Target, an enolase C-terminal domain-like protein from Roseobacteraceae: MTYCLTIKSVSARPAMVPLSRPITTAKIVIDKAPLVLIDVNAQEGVIGRSYIFGYTPLSLRPLTAMVENIADTLIGKTIDPVTRFAEMEAMFRLLGRQGVVGMAMAGLDVAFWDARAKAQDMSVAAVLGAEERPIKCYDSHGFFDPDRDAVDVELSLKQGFDALKFKLGAETVENDLARLRAGQDIVGSDKALMLDYNQAFSSAEAIRRMRRIEEEFYLDWIEEPVLAEDYAGHRAVRAALRTPVQTGENWWLPDDAARAVQAEICDHAMLDLIKIGGVTGWMRAAAIAQGASLPVSSHLFPEASAHVLAATPNCHLLEWMDVTSSIAADPYQIENGHLTPKGPGFGLEWDEKAVGKYLV

Starting minibinder: MAAFSASGSGEELEALLEELRRLRREFEAGADDLSDGERKRRRRRARARFHILMARIPYRDLREEDREFIRSLRRLLSS

Folding the sequences together gives this model.
């Protein structure tokens, strides 16, 4: 087995992949995940794999093209993730490294780490020096409707989850309270509950709503109560409430993590592997958060996130959201509310026949 | 590892519970002498540690007395 891999070719394949559980927001229902699948083929025969979650079908063509364009400049270079990441950062210094650029860079970085670990016959967690331990997950639910969604919450309990997150932010706080009571009635008093506002409110409105909620509930966090870039608003919410403030899924690269920590905007950090800069960016951002004594949770990408969280001393919870099981050859399974990193690589291989059904 | 036994799990769980007990003792030590700002910072640090430790604990496997301890600690740190 050689540690020196050379990039031979890269494929980027846009797909609309069926979800096992639709994602419901306040505005829409998503029943298919727009994904860009990345395969990095090394000359030595190893294939590194990753995927980007595109949020909307509109992103698929730009993401695919950006991955291909970056990859063309890297053909013939070695798969040294940290070195390649620095080159990608320099490439886009003037354009900016957020959005489509940041996602494409991160998607490639994740695939490079997958390939590198496979060449060593190790999991990515093991390459990072971590024990392959079960990582505690929370089940991530959409905008909660008790009548529609009770069966899914009951399934969370059967799968062993003891932490659940609901999206809320309805017309009134009284509607949110009714939904929280209904959810609590299903799960019982001993489960951790979290609330996600998805940037819906001003700081004043978030504080007013949460003061009412804090009269009845000890939530483990409130997530993104205001716009992600509204650092002053996050700080104001944090100062006013006893409930921990969680943010970070919209931080681009470790640079944003550093700015957010310096601005003291949150009690918990939640990192998105594809926005934070892949494995390379994750390890840097997690260390920044550790220096500030912040627990770190993941956003999306449960398969790869299990590996980086295993290597994160300040690990909190892994977000379970299944977007790949219909196209994965050996899908990850929740076991008693936990996910265990497996290898070699990330343990993520495609069922190419299934992929073929959903390509766009 | 080829196999884990329930007894090995139990020893790890007990160590985590002891860390939670130590966390509570340290949080309460000298708390009445702190300024409002110092109290808030201590609480935030204790809460962060609490969440990291709870991430390692399989809550549904706990005895009721341990659940009661954890509930009271959560309330203390949330005040």
């Amino acid at each position: 087995m050689t540690y020196c891999l050379t990039i031979k070719s890269v494929s980027a394949r846009p797909a609309m992949v069926p979800l096992s559980r639709p994602i419901t927001t306040a505005k829409i229902v998503i029943d298919k995940a727009p994904l860009v699948l990345i395969d990095v083929n090394a000359q030595e025969g190893v294939i590194g794999r990753s995927y980007i979650f595109g949020y909307t079908p509109l992103s698929l063509r730009p993401l695919t093209a950006m991955v291909e364009n970056i990859a063309d400049t890297l053909i013939g270079k070695t798969i040294d993730p940290v070195t390649r990441f620095a080159e990608m950062e320099a490439m886009f210094r003037l354009l900016g490294r957020q959005g489509v650029v940041g996602m494409a860079m991160a998607g490639l970085d994740v695939a490079f780490w997958d390939a590198r670990a496979k060449a060593q016959d190790m999991s990515v967690a093991a390459v990072l020096g971590a024990e392959e331990r079960p990582i505690k997950c929370y089940d991530s639910h959409g905008f909660f409707d008790p009548d529609r969604d009770a069966v899914d919450v009951e399934l969370s309990l059967k799968q062993g989850f003891d932490a659940l997150k609901f999206k809320l932010g309805a017309e009134t706080v009284e509607n949110d309270l009714a939904r929280l009571r209904a959810g609590q009635d299903i799960v019982g008093s001993d489960k951790a509950l979290m609330l996600d506002y998805n940037q819906a409110f001003s700081s004043a409105e978030a504080i007013r709503r949460m003061r009412r909620i804090e009269e009845e509930f000890y939530l483990d966090w409130i997530e993104e109560p205001v716009l992600a870039e509204d650092y002053a608003g996050h700080r104001a919410v944090r100062a006013a409430l006893r409930t921990p403030v969680q943010t970070g899924e919209n931080w681009w690269l470790p640079d944003d993590a550093a700015r957010a920590v310096q601005a003291e905007i949150c009690d918990h950090a939640m990192l998105d592997l594809i926005k934070i800069g892949g494995v390379t960016g994750w390890m840097r951002a997690a260390a920044i958060a550790q220096g500030a004594s912040l627990p770190v949770s993941s956003h999306l990408f449960p398969e790869a996130s299990a590996h980086v969280l295993a290597a994160t001393p300040n690990c909190h919870l892994l977000e379970w959201m299944d977007v790949t099981s219909s196209i994965a050859a050996d899908p990850y399974q929740i076991e008693n509310g936990h996910l265990t990193p497996k290898g070699p690589g990330f343990g993520l291989e495609w069922d190419e026949k299934a992929v073929g059904k959903y390509l766009v | 590892m080829a196999a884990f036994s329930a007894s090995g799990s139990g020893e790890e769980l007990e160590a985590l519970l002891e860390e939670l007990r130590r966390l509570r003792r340290e949080f309460e030590a000298g708390a009445d002498d702190l300024s409002d700002g110092e109290r808030k910072r201590r609480r935030r640090r204790a809460r962060a540690r609490f969440h990291i430790l709870m991430a390692r604990i399989p809550y549904r496997d706990l005895r009721e007395e341990d659940r009661e301890f954890i509930r009271s600690l959560r309330r203390l740190l949330s005040s």

All structures and binding changes described here were predicted by computation, and none was measured.

## Candidate 1: R67N/S78K

With R67N/S78K, predicted affinity was much lower than for the starting design, which remained the current lead. On binder helix 3, R67 had formed a salt bridge with target D190, and S78 had rested against target Y218. The candidate could not be placed reliably on the target, so its contacts were unknown. Losing the charge pair or fitting a long lysine beside the tyrosine could each have been responsible.

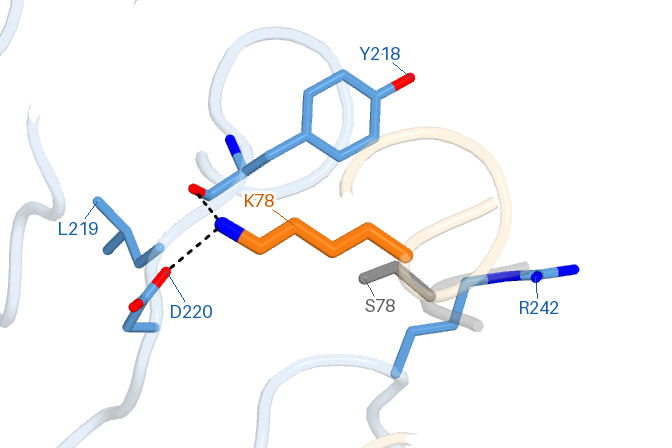
S78K beside target Y218, L219, D220 and R242, with the old side chain in gray, the new one in orange and target residues in blue. Throughout, dashed lines are the polar contacts of just the one model drawn; only those that persist from model to model count as bonds in the text.

## Candidate 2: A48L/A55G/R56A

A48L/A55G/R56A was predicted to diminish binding sharply and was discarded. In the lead, these helix 2 residues lay against the target: A48 at P295, A55 at H316 and R56 at R133. No dependable complex emerged afterward. Leucine may have crowded a close contact, while glycine removed a methyl group and could have loosened the helix, but the replacements' effects could not be separated.

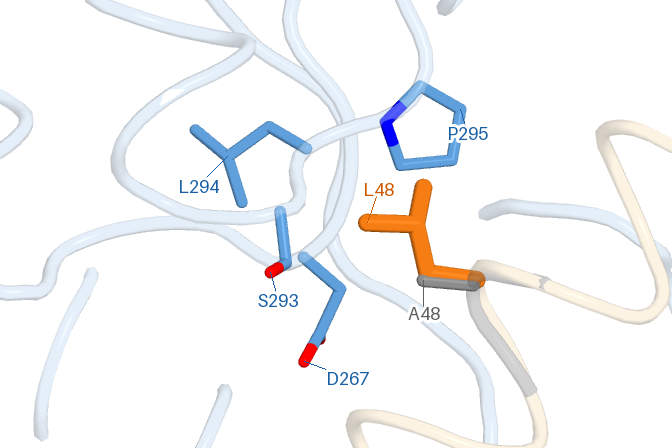
A48L, laid onto the earlier design's pose, near target D267, S293, L294 and P295.

## Candidate 3: A48M

A48M alone gave much lower predicted affinity, and the starting design stayed in the lead. The binder's alanine had touched target P295, whereas the methionine version had no well-defined binding position. Helix 2 probably passed too close to the proline ring to admit a larger side chain, even a flexible, hydrophobic one. That reading also fit the leucine in candidate 2.

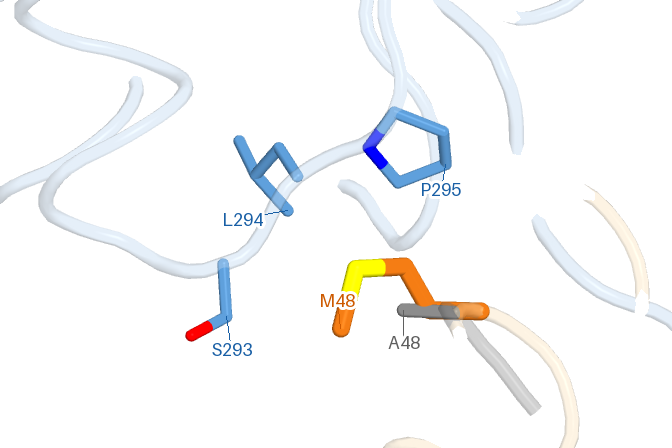
A48M next to target S293, L294 and P295.

## Candidate 4: K40Q/H51D/A55H

Predicted affinity fell far below the lead's with K40Q/H51D/A55H, which was not kept. On binder helix 2, K40 had hydrogen-bonded to the backbone of target A239, H51 had nestled among target D220, H268 and H316, and A55 had also met H316. The new arrangement was uncertain. An aspartate near target D220 may have been repelled, and histidine may have been too bulky for the alanine's space.

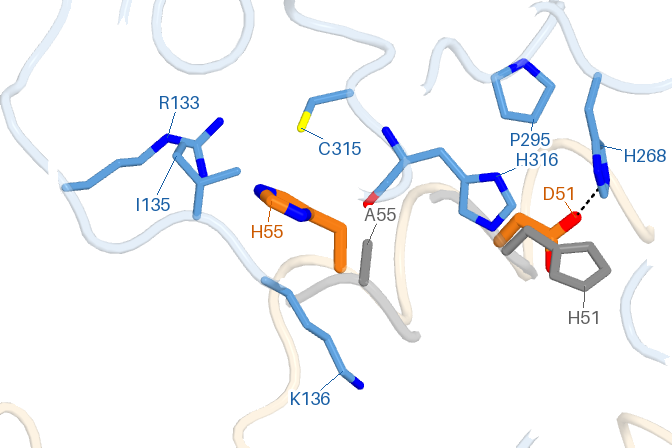
H51D and A55H amid target R133, K136, H268, P295 and H316.

## Candidate 5: M54R

M54R was predicted to boost binding, and this candidate became the current lead. The helix 2 residue kept its backbone hydrogen bond to target K136, but now also placed a positive charge near that lysine. Like charges normally repel, so these contacts did not explain the gain. Attraction to the nearby acidic target residues D162 and D190 was one possibility.

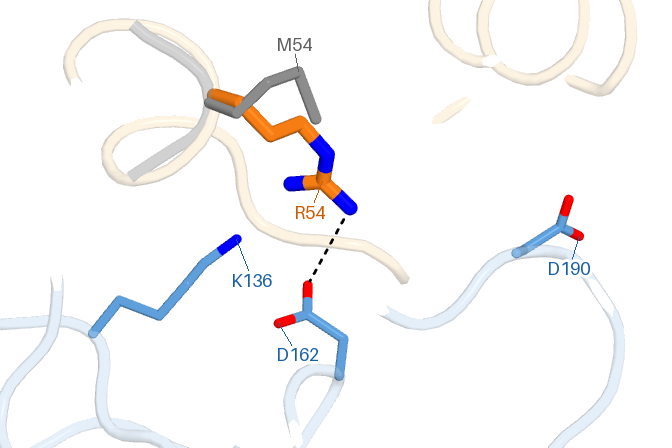
M54R with target K136, D162 and D190.

## Candidate 6: P58I/R71Q

P58I/R71Q left predicted affinity about the same, so the M54R lead stood. In the binder's loop, P58 had only grazed target K136, D162 and H338, while isoleucine settled against H338. On helix 3, R71 gave up its salt bridge with target D190, leaving glutamine in faint contact with target S189 and D190. Either that bridge mattered little or the new loop contact offset its loss.

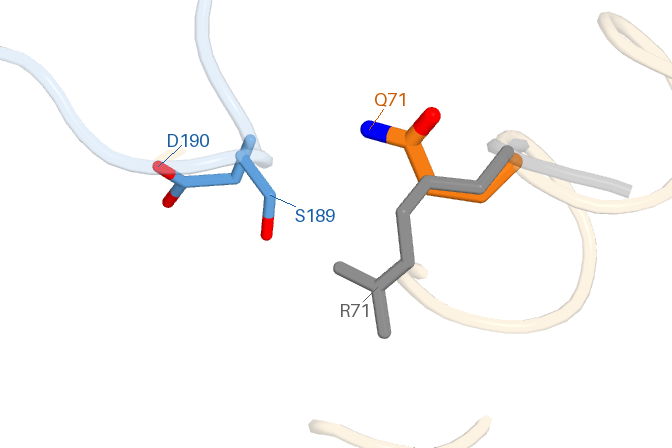
R71Q near target S189 and D190.

## Candidate 7: R44Q

The single replacement R44Q made predicted affinity much lower and was dropped. From binder helix 2, the arginine had formed a salt bridge with target D267 and lain along target R238, despite their like charges. Glutamine scarcely reached either residue. Arginine's length and its pairing with the aspartate apparently outweighed any repulsion.

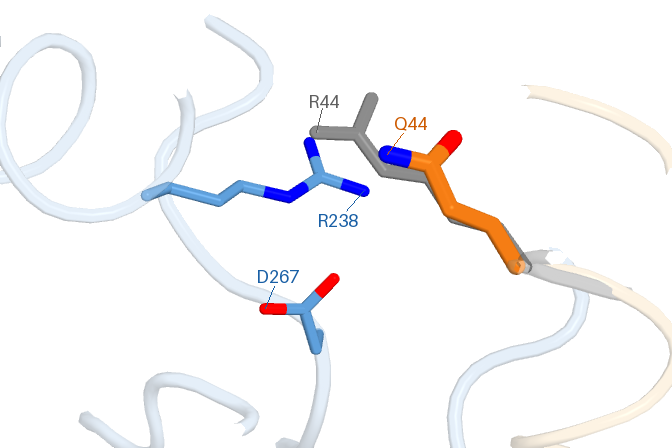
R44Q with target R238 and D267.

## Candidate 8: I52V/R56L/R60A

I52V/R56L/R60A was predicted to diminish binding greatly, leaving the lead unchanged. On binder helix 2, I52 had covered target P295 and N314, and R56 had leaned on target R133. Loop residue R60 had touched target N336. The candidate's placement was too uncertain to assign contacts. Every replacement shortened a side chain, so lost packing may have outweighed any relief of repulsion between binder R56 and target R133.

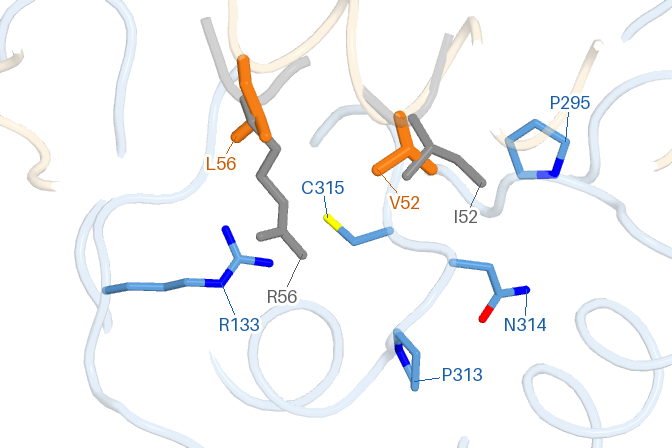
I52V and R56L near target R133, P295, P313 and N314.

## Candidate 9: R67E/R74W

For R67E/R74W, on binder helix 3, predicted affinity was far lower, and neither replacement was retained. R67's salt bridge with target D190 gave way to a glutamate near that same negative charge. R74's bridge with target D220 also disappeared, although tryptophan hydrogen-bonded to the backbone of target Y218 and contacted target P244. The binder shifted, and its unchanged R71 lost its own bridge to D190. The tryptophan's contacts seemingly could not make up for the disrupted charge pairing.

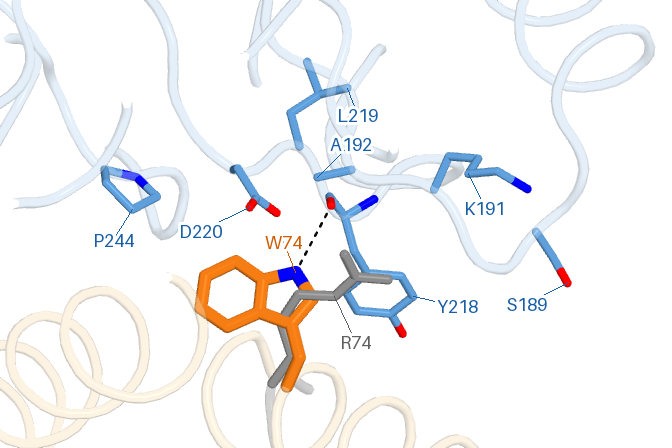
R74W among target Y218, L219, D220 and P244.

## Candidate 10: H51R/P58H

H51R/P58H brought a large drop in predicted affinity and was set aside. Binder H51 had fitted against target D220, H268 and H316, while P58 had made only glancing contact from the loop. No trustworthy binding geometry was obtained. Arginine might have complemented the aspartate's charge, but perhaps it was too long for this site. The loop histidine could also have contributed.

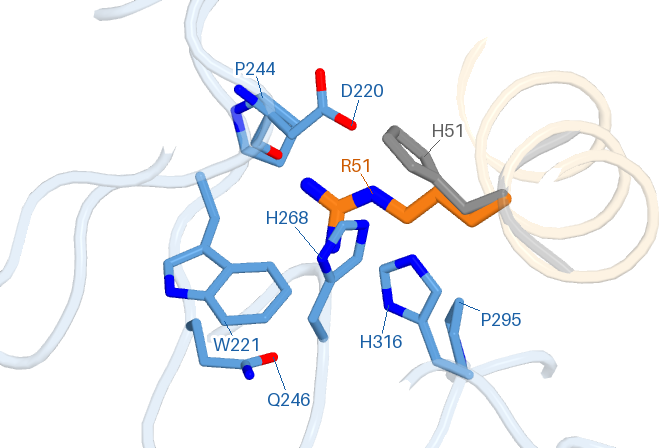
H51R, laid onto the earlier design's pose, near target D220, P244, H268, P295 and H316.

## Candidate 11: A6I

Predicted affinity was essentially unchanged by A6I, and the lead kept its alanine. Neither residue at this binder loop position made a persistent contact with the target, so the added hydrophobic surface presumably had nothing there to engage.

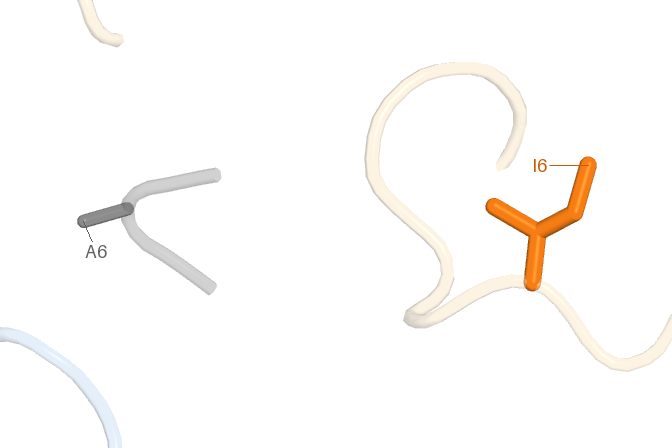
A6I, with the old binder laid onto the new pose and no target residue close enough to draw.

## Candidate 12: I52F/R74L/R75K

With I52F/R74L/R75K, predicted affinity was much lower, and the lead held. Binder I52 had contacted target P295 and N314, R74 had paired with target D220, and R75 had lain against target Y218. What replaced those contacts could not be established. A rigid aromatic ring may have fitted poorly at position 52, and leucine could not have maintained the salt bridge.

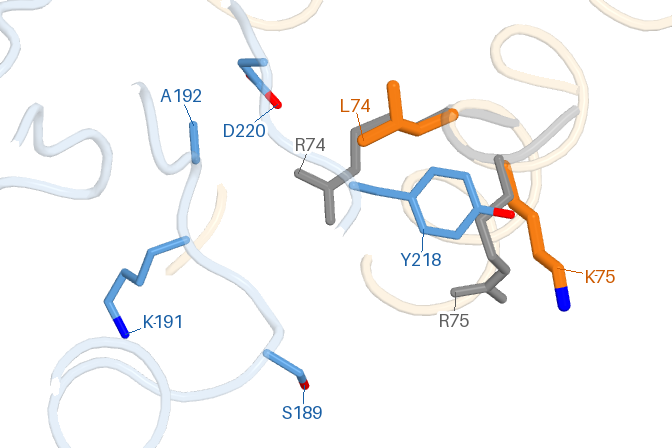
R74L and R75K, laid onto the earlier design's pose, near target S189, K191, Y218 and D220.

## Candidate 13: I52R

On its own, I52R was predicted to diminish binding severely and was rejected. The binder's isoleucine had offered a compact nonpolar surface to target P295 and N314, and with arginine no convincing complex was found. A long, charged side chain probably suited the proline ring poorly. The valine and phenylalanine candidates were also consistent with a close fit here, though both carried other replacements.

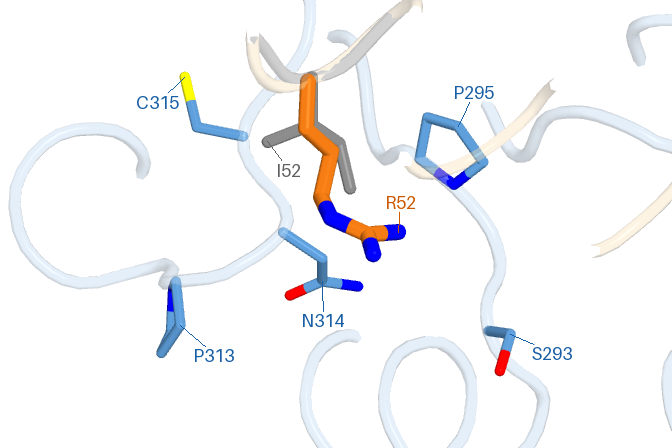
I52R, laid onto the earlier design's pose, beside target S293, P295, P313 and N314.

## Candidate 14: R47S/Y59S

Predicted affinity was higher with R47S/Y59S, which joined M54R in the current lead. On binder helix 2, R47 had hydrogen-bonded to the backbone of target R242, contacted target P244 and formed a salt bridge with target D267. Serine merely brushed P244. In the binder's loop, Y59 had lain against target D162 and D190, with a backbone hydrogen bond to D162. S59 stayed against D162 and hydrogen-bonded to it.

A small hydroxyl side chain may have suited that aspartate better than a bulky ring. The contacts lost at position 47 offered no explanation for the gain, and neither replacement was tested alone.

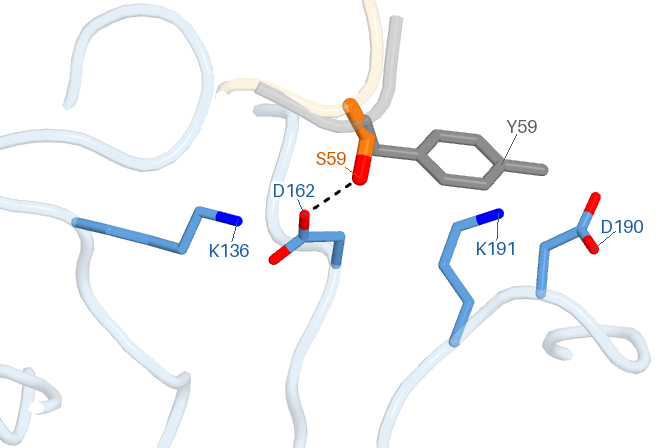
Y59S beside target K136, D162, D190 and K191.

## Candidate 15: R75L

R75L made no appreciable difference to predicted affinity and was not carried forward. Arginine and leucine both rested on target Y218 from binder helix 3. This suggested that the position offered the ring mainly a hydrocarbon surface, with little need for charge.

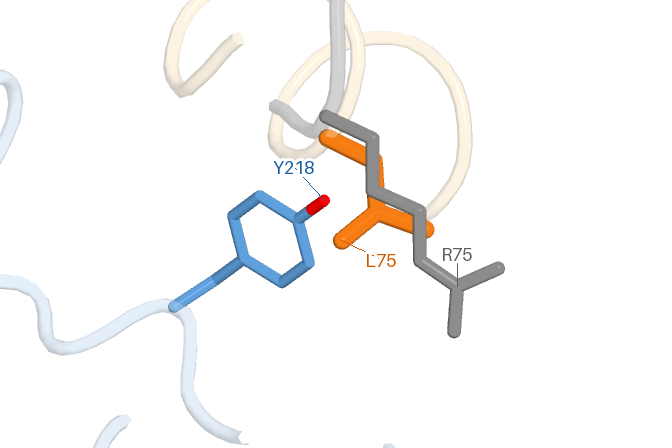
R75L against target Y218.

## Candidate 16: S47Q/H51A/S78Q

S47Q/H51A/S78Q was predicted to boost binding and became the current lead. Binder Q47 regained the hydrogen bond to the backbone of target R242 and the fuller contact with P244 that arginine had once made, now without a charge. Binder H51 had touched target D220, H268 and H316 and hydrogen-bonded to H316, whereas alanine sat against target P295 and H316. On helix 3, Q78 preserved serine's contact with target Y218 and its backbone hydrogen bond to R242, and added a hydrogen bond to the backbone of target L219.

The glutamines' longer reach and alanine's compact fit were all plausible contributors, but none was isolated.

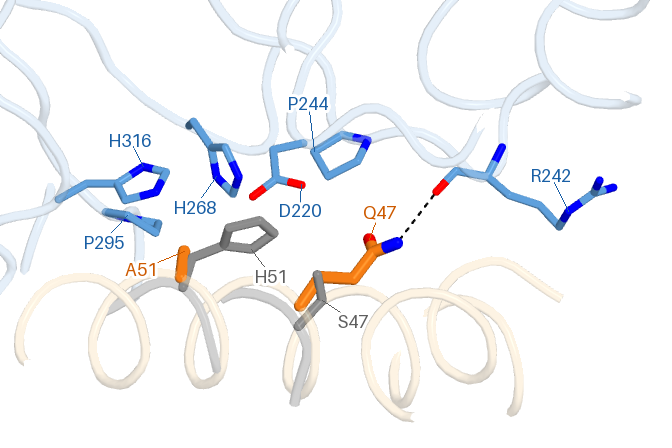
H51A and S47Q with target D220, R242, P244, H268, P295 and H316.

## The final design

Candidate 16 was the best overall, with far higher predicted affinity than the starting design. It carried R47Q/H51A/M54R/Y59S/S78Q relative to the start. In its modelled complex, binder R54 formed a salt bridge with target D162, a possible reason for that replacement's benefit. Binder R71 still paired with target D190, but R67 no longer did.

Final sequence: MAAFSASGSGEELEALLEELRRLRREFEAGADDLSDGERKRRRRRAQARFAILRARIPSRDLREEDREFIRSLRRLLQS

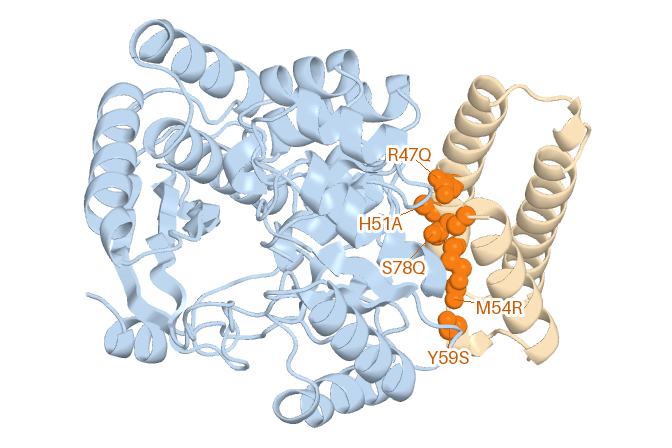
The whole final complex, with the target in pale blue, the binder in pale orange and side chains that differ from the start as orange spheres.

## What the predictions favored

The predictions favored a binder whose helix 2 lay close against target P295, N314 and H316, with alanines at 48, 51 and 55 and isoleucine at 52, flanked by R44 reaching target D267. Evidence was firmest for R44, A48 and I52, where single replacements caused large predicted losses.

Around that patch, the preferred side chains were polar. Arginine at binder position 54 helped on its own and ended up sharing target D162 with S59, while the binder's backbone at 54 and 57 held target K136. Glutamines at 47 and 78 reached the target's backbone, although they, like A51 and S59, were supported only in combination. Binder helix 3 presented R71 and R74 to target D190 and D220, and position 75 accepted either arginine or leucine against target Y218.

The predictions argued most clearly against glutamine at binder position 44, added bulk at 48 and arginine at 52. Combined replacements also cautioned against charged residues at 51, replacing A55 or R74, and placing an acidic side chain near target D190.